# Designing a nanobody against the *Pseudomonas* UPF0125 protein PSAKL28_07120

Target sequence: MLSVSGPNNLRVEVVYATAERQWLLAVDVAPGTTLREAVRLSGIAEQVPGLDVGACPLGIFGKVVNEAAQQAVAEGDRIELYRPLLIDPKEVRKQRAAKVARVFKKAKR

Starting nanobody (numbered sequentially, like the target): DVQLVESGGGLVQPGGSLRLSCAASESISSYYVMAWYRQGPGEQRELVAVIYLNGGTEYADSVKGRFTISRDNAKNMVYLLMSNLRPEDTAVYYCNRGLAGPWGQGTQVTVSS

Folding the sequences together gives this model.
């Protein structure tokens, strides 16, 4: 599943790093595979305990790809998983409270 | 492509300080991460410090409390302030956008002792 041998497959890499450790995985994927799909197929979620891959922005060369679930990979892409942006702890708590309030408000209405 | 030019290295005594600079040829305000790496003689390149777009930072245990990474998006600069330097900090230091290459020329830091 993770590595599909074939003449049309694309070789991409998936990287996650902290200051203490780096994970670099390679995966062969079919043409048309999106960045999000390639990350899933790489198996990086299984190798990094506690990593919520779905919450990680994905990027290439330091820039986030906003449409990572729709954008297909290219041969040789190195997909970077970033930890989600953290702002002031007060702002993070405020954003979380606002998100909970929106969900709760929608459920009441 | 963006060019990253490292500078500020040199020869310094143990316990000394240096500030490394990384000048970018284009705006860095869109980069989610900027990082400093280093490579000592005969060693693999290692991550030293990361700064995120929101100002958050992470450091390797070996430099925690001694090094400070910062970014100035208006000037397209990333800095590494190194204090209480040790001979073990001797390396070529590289600035990078993202979590892996490509790599520039780097700047040599030599801590004599």
């Amino acid at each position: 599943m993770l590595s599909v041998s074939g003449p049309n497959n694309l070789r991409v890499e998936v990287v996650y790093a902290t200051a203490e450790r780096q994970w670099l995985l390679a995966v062969d994927v079919a043409p048309g595979t999106t960045l999000r799909e390639a990350v899933r197929l790489s198996g990086i979620a299984e190798q990094v305990p506690g990593l919520d891959v779905g919450a990680c922005p994905l990027g290439i060369f330091g820039k986030v790809v906003n449409e990572a679930a729709q954008q297909a990979v290219a041969e040789g892409d190195r997909i970077e998983l970033y930890r989600p942006l953290l702002i002031d702890p007060k702002e993070v708590r405020k954003q979380r409270a606002a998100k909970v309030a929106r969900v709760f408000k929608k459920a009441k209405r | 492509d963006v060019q990253l030019v490292e500078s500020g290295g040199g020869l310094v005594q143990p316990g000394g300080s240096l500030r490394l600079s990384c000048a970018a040829s284009e705006s860095i305000s869109s980069y989610y991460v900027m990082a400093w790496y280093r490579q000592g003689p005969g060693e693999q390149r290692e991550l030293v410090a990361v700064i995120y777009l929101n100002g958050g930072t992470e450091y390797a245990d070996s430099v925690k409390g001694r090094f400070t990474i910062s970014r100035d998006n208006a000037k397209n600069m990333v800095y590494l302030l190194m204090s209480n330097l040790r001979p073990e900090d001797t390396a070529v230091y590289y600035c990078n956008r993202g979590l892996a290459g490509p790599w520039g020329q780097g700047t040599q830091v030599t801590v004599s002792s």

All structures and binding effects here were computed, and none was measured experimentally.

## Design 1

The starting nanobody, the first incumbent, received p.Ser30Phe, p.Tyr32Leu and p.Arg97Ile. In CDR1, Ser30 had grazed target Gly62 and Lys63, while Tyr32 had packed against target Pro57, Val64, Tyr82 and Leu85 and hydrogen-bonded to the target backbone. In CDR3, Arg97 had rested on target Phe61.

The predicted binding verdict was unfavorable. No reliable pose emerged; losing the well-connected tyrosine was a plausible cause, though not an isolated one.

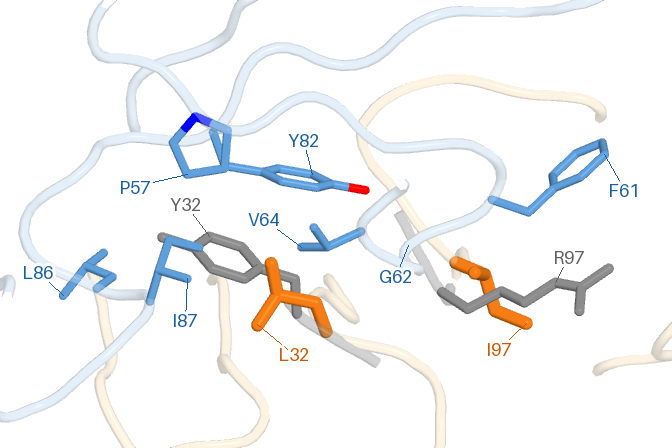
The p.Tyr32Leu and p.Arg97Ile sites near target Phe61 and Tyr82, with old side chains gray, new ones orange and target residues blue. Here and below, any dashes link polar atoms that lie close in one sampled model; only those that persist from model to model count as bonds in the text.

## Design 2

Here CDR2 received p.Asn54Pro and p.Tyr59His. Asn54 had touched target Leu85 and hydrogen-bonded to the backbone of target Leu86; Tyr59 had brushed target Ala19.

This variant was predicted to bind about as well as the incumbent, which stayed. Pro54 kept the packing without the hydrogen bond, suggesting that bond was dispensable. His59 made no stable contact, and binder Tyr32 lost its packing on target Leu85.

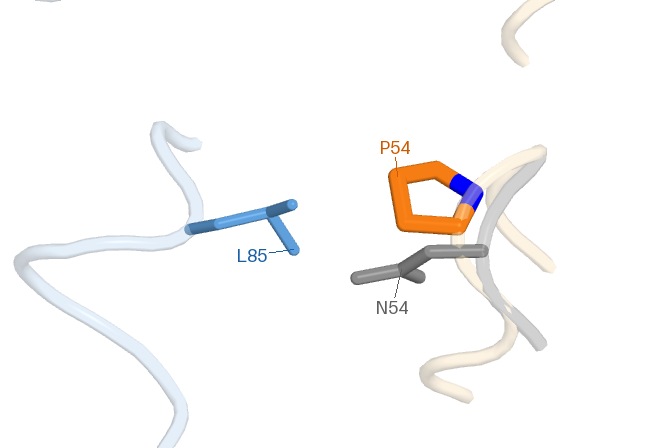
The p.Asn54Pro site beside target Leu85, with the old binder overlaid on the new pose.

## Design 3

This design combined p.Glu26Tyr, p.Ser30Val and p.Tyr32Trp in CDR1. Glu26 had formed a salt bridge with target Lys63, Ser30 had barely reached the target, and Tyr32 had sat against target Pro57, Val64, Tyr82 and Leu85.

The mutations seemed to hurt predicted binding, and the pose was uncertain. Either the lost charge pair or the added bulk might have been responsible.

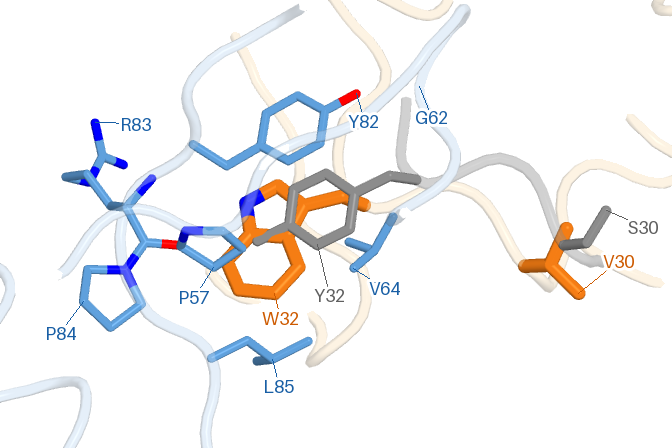
The p.Tyr32Trp and p.Ser30Val sites near target Pro57, Val64 and Tyr82.

## Design 4

With p.Asn54Glu and p.Tyr59Gln, the binder's contacts to target Leu85 and Leu86 (from Asn54) and Ala19 (from Tyr59) were again varied.

The computed verdict was unfavorable. No dependable pose was found, and the modest original contacts did not explain why.

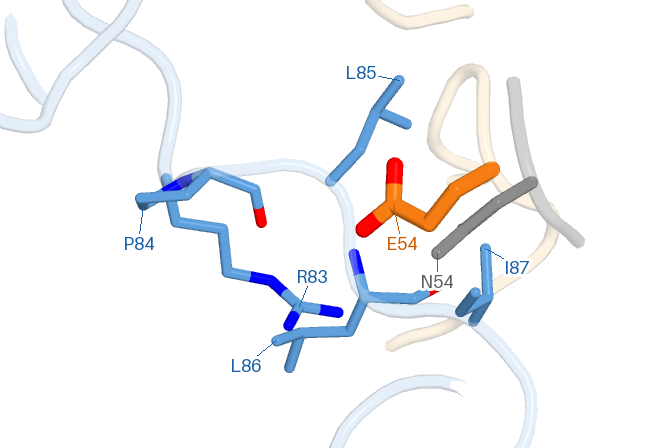
The p.Asn54Glu site near target Leu85 and Leu86, overlaid on the incumbent's pose.

## Design 5

Next came p.Tyr32Leu, p.Tyr52Phe and p.Leu99Ile. Besides the broadly engaged Tyr32, these replaced Tyr52, which had packed on and hydrogen-bonded to target Arg83, and Leu99, which had lain against target Val15, Glu80 and Tyr82.

Set against the incumbent, this was a much weaker predicted binder, with no trustworthy pose. Altering all three loops together prevented assigning blame.

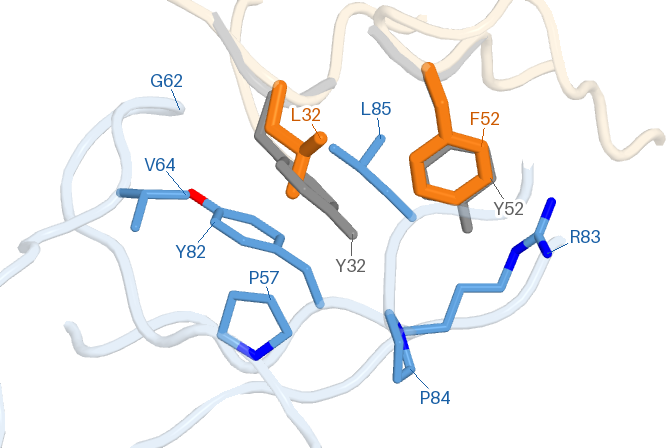
The p.Tyr32Leu and p.Tyr52Phe sites near target Tyr82 and Arg83, overlaid on the incumbent's pose.

## Design 6

The mutations were p.Asn54Ile and p.Gly98Tyr. Asn54 had met target Leu85 and Leu86, and Gly98 in CDR3 had skimmed target Gly62 and Glu80.

The pair appeared to harm binding in the model, which gave no convincing pose. A large ring may not have fitted where glycine had been, although Ile54 could also have contributed.

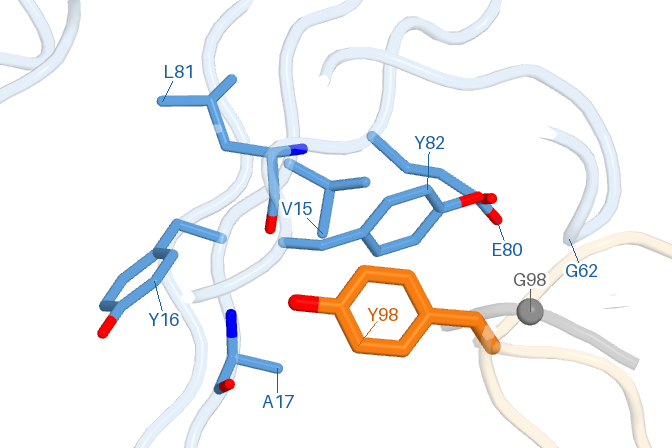
The p.Gly98Tyr site near target Gly62 and Glu80, overlaid on the incumbent's pose.

## Design 7

This design carried p.Ser30Asn and p.Glu58Asp. Ser30 had lightly touched target Gly62 and Lys63; Glu58 in CDR2 had packed on target Arg83 and formed a salt bridge with it.

The predicted verdict was neutral, and the incumbent remained. Asn30 stayed peripheral, and the shorter Asp58 kept the salt bridge without the packing, suggesting that charge mattered more than length.

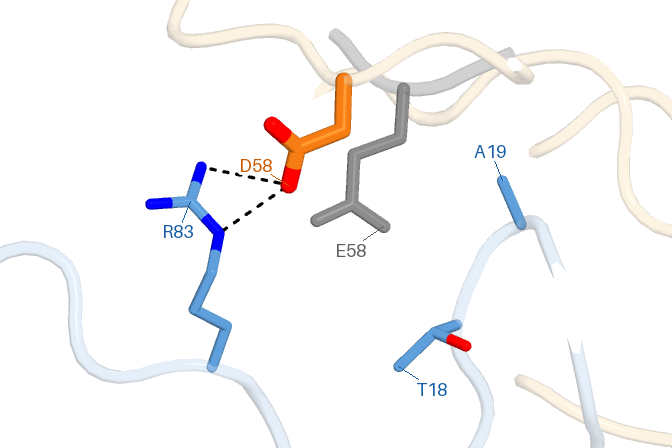
The p.Glu58Asp site beside target Arg83.

## Design 8

Here p.Leu53Val and p.Asn54Glu joined p.Gly98Thr. Leu53 had grazed target Leu85, Asn54 had engaged target Leu85 and Leu86, and Gly98 had skimmed target Gly62 and Glu80.

The variant was an equivalent binder by prediction and was not kept. Val53 and Glu54 stayed at target Leu85, so glutamate alone probably did not explain design 4. Thr98 packed on target Phe61 and Glu80. Binder Arg97 and Gly101 gained hydrogen bonds while binder Leu99 and Pro102 lost contacts, apparently an even trade.

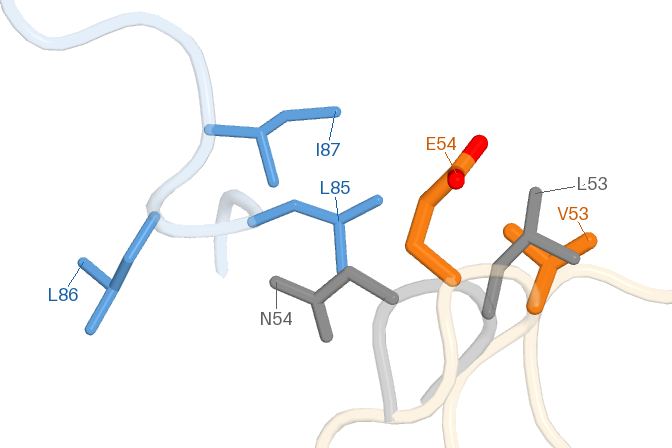
The p.Asn54Glu and p.Leu53Val sites near target Leu85 and Ile87.

## Design 9

The single mutation p.Val33Leu lengthened a CDR1 side chain that had packed on target Tyr82.

It seemed to help predicted binding, and this design became the incumbent. Leu33 had the same partner, so the longer hydrophobic side chain probably fitted the ring more snugly.

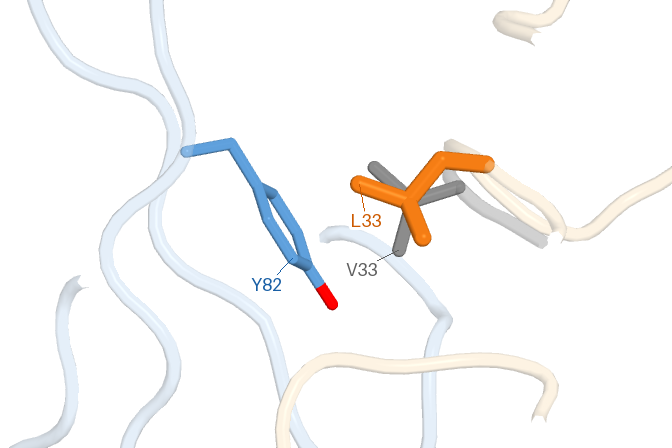
The p.Val33Leu site against target Tyr82.

## Design 10

The new incumbent received p.Ser30Asn, p.Gly56Asp and p.Glu58Asp. Ser30 had been marginal, Gly56 in CDR2 had made no lasting contact, and Glu58 had paired with target Arg83.

The computed verdict was favorable, and all three were carried forward. Asp56 and Asp58 both formed salt bridges with target Arg83, and binder Tyr52 gained packing against it. Because the other two mutations had been neutral together in design 7, Asp56 was the likeliest contributor, although the background now differed.

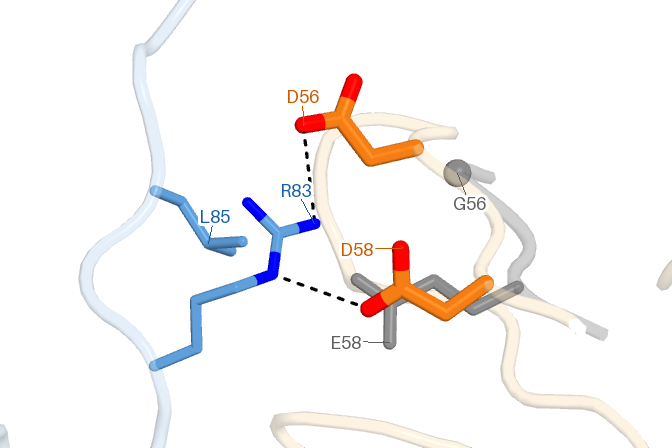
The p.Glu58Asp and p.Gly56Asp sites around target Arg83.

## Design 11

This design paired p.Tyr31Phe with p.Gly101Leu. Tyr31 in CDR1 had lain on target Gly62 and Lys63; Gly101 in CDR3 had just reached target Phe61 and Arg78.

The variant was a stronger predicted binder and replaced the incumbent. Phe31 kept the ring's contacts, and Leu101 packed on target Arg78. Binder Glu26 gained a salt bridge to target Lys63, Leu99 a backbone hydrogen bond to target Arg78, and Ala100 contact with target Phe61, while binder Leu47 and Pro102 lost packing. CDR3 may have seated better, but neither mutation could be credited separately.

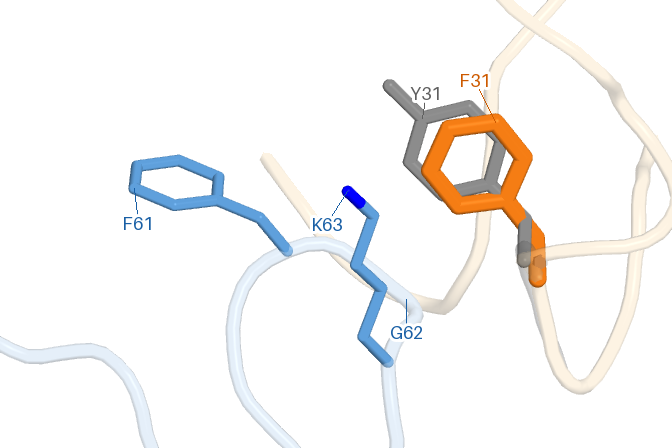
The p.Tyr31Phe site beside target Gly62 and Lys63.

## Design 12

Now p.Tyr32Trp was made alone. Tyr32 had packed on target Pro57, Val64, Tyr82 and Leu85, and hydrogen-bonded to the backbone of target Gly62, Arg83 and Leu85.

The mutation appeared to weaken modelled binding and was dropped. Trp32 retained the packing and even reached target Ile87, but lost the hydrogen bond to target Leu85. Tyrosine's size and hydroxyl probably suited this site better than extra surface did.

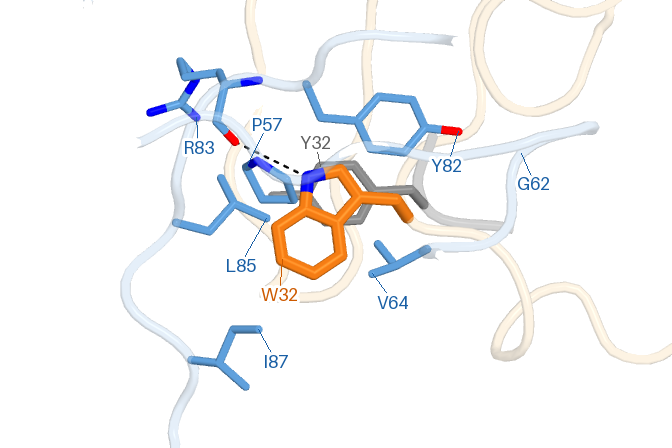
The p.Tyr32Trp site among target Pro57, Val64, Tyr82, Leu85 and Ile87.

## Design 13

The mutations were p.Tyr32Arg, p.Asp56Lys and p.Arg97Gln. Tyr32 had occupied its largely hydrophobic site, Asp56 had paired with target Arg83, and Arg97 had touched target Phe61.

The predicted verdict was strongly unfavorable, and no pose was credible. Lys56 could have repelled target Arg83, and Arg32 would have put charge among nonpolar groups, but these effects could not be separated from that of Gln97.

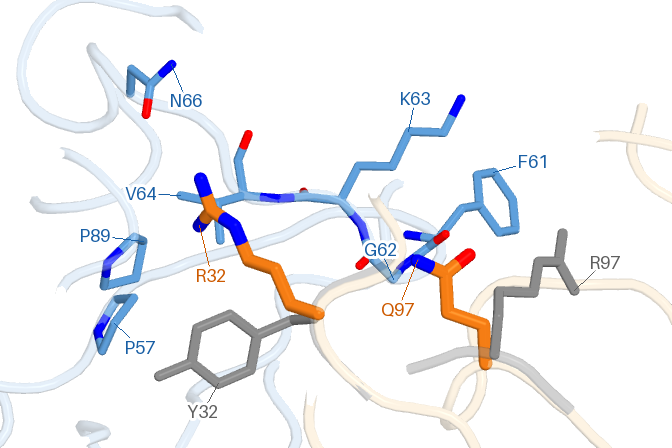
The p.Tyr32Arg and p.Arg97Gln sites near target Phe61 and Val64, overlaid on the incumbent's pose.

## Design 14

Alone, p.Arg97His replaced the arginine that had packed on target Phe61.

Compared with the incumbent, the variant was predicted to bind far more weakly. His97 still packed on target Phe61 and added a hydrogen bond to its backbone, but binder Leu99 and Leu101 lost their contacts with target Arg78. The long, charged arginine may therefore have helped position the rest of CDR3.

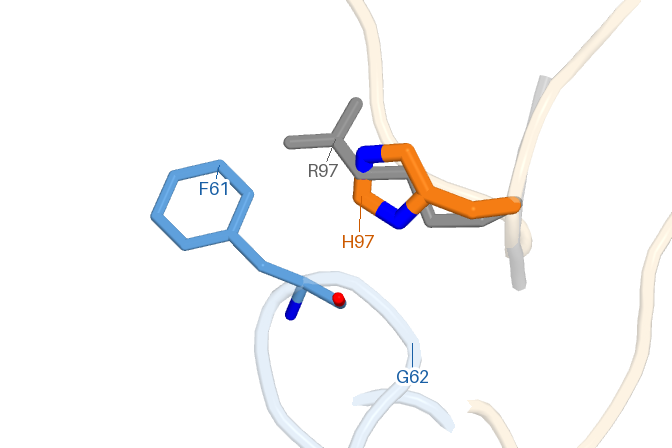
The p.Arg97His site beside target Phe61 and Gly62.

## Design 15

The mutation p.Leu33Asp changed the leucine lying against target Tyr82.

It seemed to damage predicted binding severely, leaving no reliable pose. Burying a carboxylate against an aromatic ring was probably costly, consistent with the hydrophobic preference in design 9.

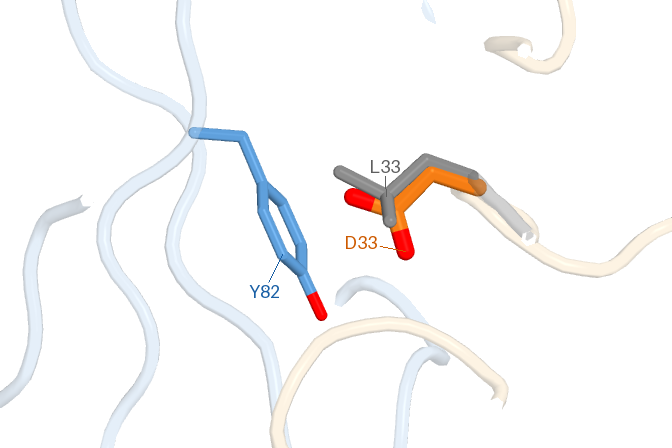
The p.Leu33Asp site at target Tyr82, overlaid on the incumbent's pose.

## Design 16

This design combined p.Tyr52Phe, p.Leu101Gly and p.Pro102Lys. Tyr52 had packed on target Arg83 and Leu85, Leu101 had touched target Arg78, and Pro102 had no longer held a steady contact.

The computed verdict was favorable, making this the incumbent. Phe52 kept both partners, suggesting that the hydroxyl was unnecessary. The restored Gly101 only grazed target Arg78, while Lys102 packed on target Phe61. That new contact may have helped, though the mutations were not separated.

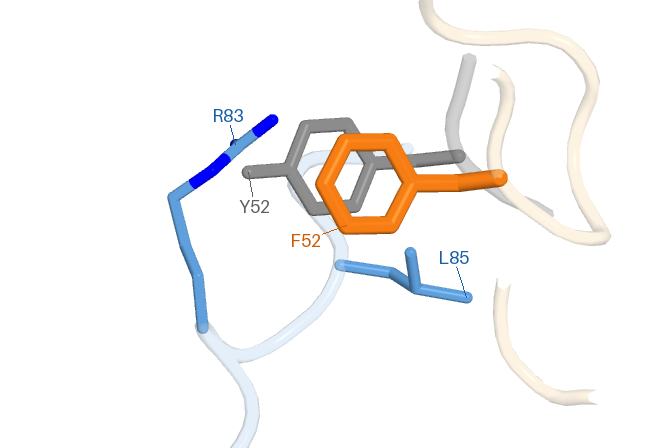
The p.Tyr52Phe site against target Arg83 and Leu85.

## Design 17

Here the mutations were p.Tyr32Asn, p.Phe52Leu and p.Arg97His. Tyr32 had held its packing and hydrogen bonds, Phe52 had covered target Arg83 and Leu85, and Arg97 had only brushed target Phe61, Gly62 and Glu80.

The variant was a far weaker predicted binder, without a dependable pose. His97 had already been costly alone, and removing two aromatic rings may have added to the loss.

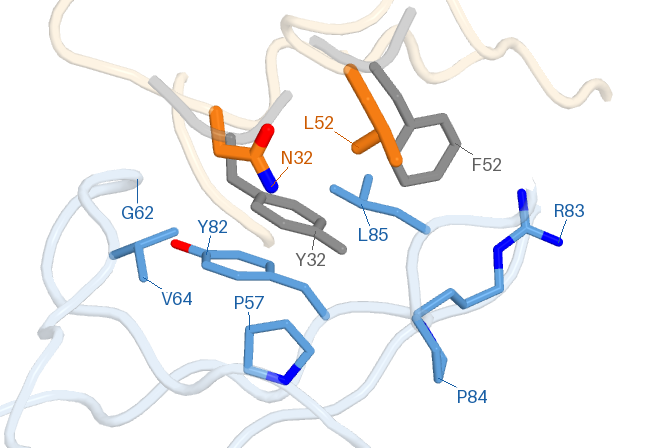
The p.Tyr32Asn and p.Phe52Leu sites near target Tyr82, Arg83 and Leu85.

## The best design and what the target wants

Design 16 was best overall, with a confidently modelled interface and much better predicted binding than the start. It carried p.Ser30Asn, p.Tyr31Phe, p.Val33Leu, p.Tyr52Phe, p.Gly56Asp, p.Glu58Asp and p.Pro102Lys.

Final sequence: DVQLVESGGGLVQPGGSLRLSCAASESISNFYLMAWYRQGPGEQRELVAVIFLNGDTDYADSVKGRFTISRDNAKNMVYLLMSNLRPEDTAVYYCNRGLAGKWGQGTQVTVSS

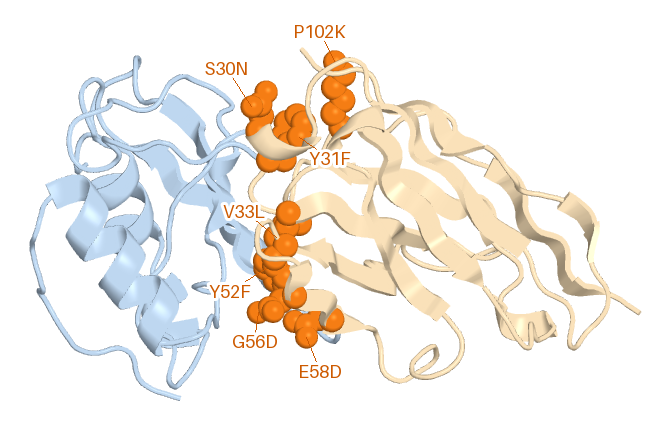
The final complex, with the target pale blue, the binder pale orange and side chains differing from the start as orange spheres.

The predictions favored keeping binder Tyr32 against target Pro57, Val64, Tyr82 and Leu85, with hydrophobic leucine at binder position 33. Around target Arg83 they favored an aromatic ring at binder position 52 and acids at 56 and 58, although only Asp58 showed a salt bridge in the final model. Binder Glu26 and Phe31 met target Lys63.

In CDR3, the models favored retaining Arg97 despite its light final contacts. Binder Leu99 packed on target Val15 to Ala17, Glu80 and Tyr82, though it was never varied alone, and binder Ala100 and Lys102 covered target Phe61.

The predictions argued most directly against tryptophan at binder position 32, aspartate at 33 and histidine at 97. Evidence from combined mutations also counted against any other replacement of binder Tyr32 or Arg97, a bulky ring at 98, and positive charge facing target Arg83.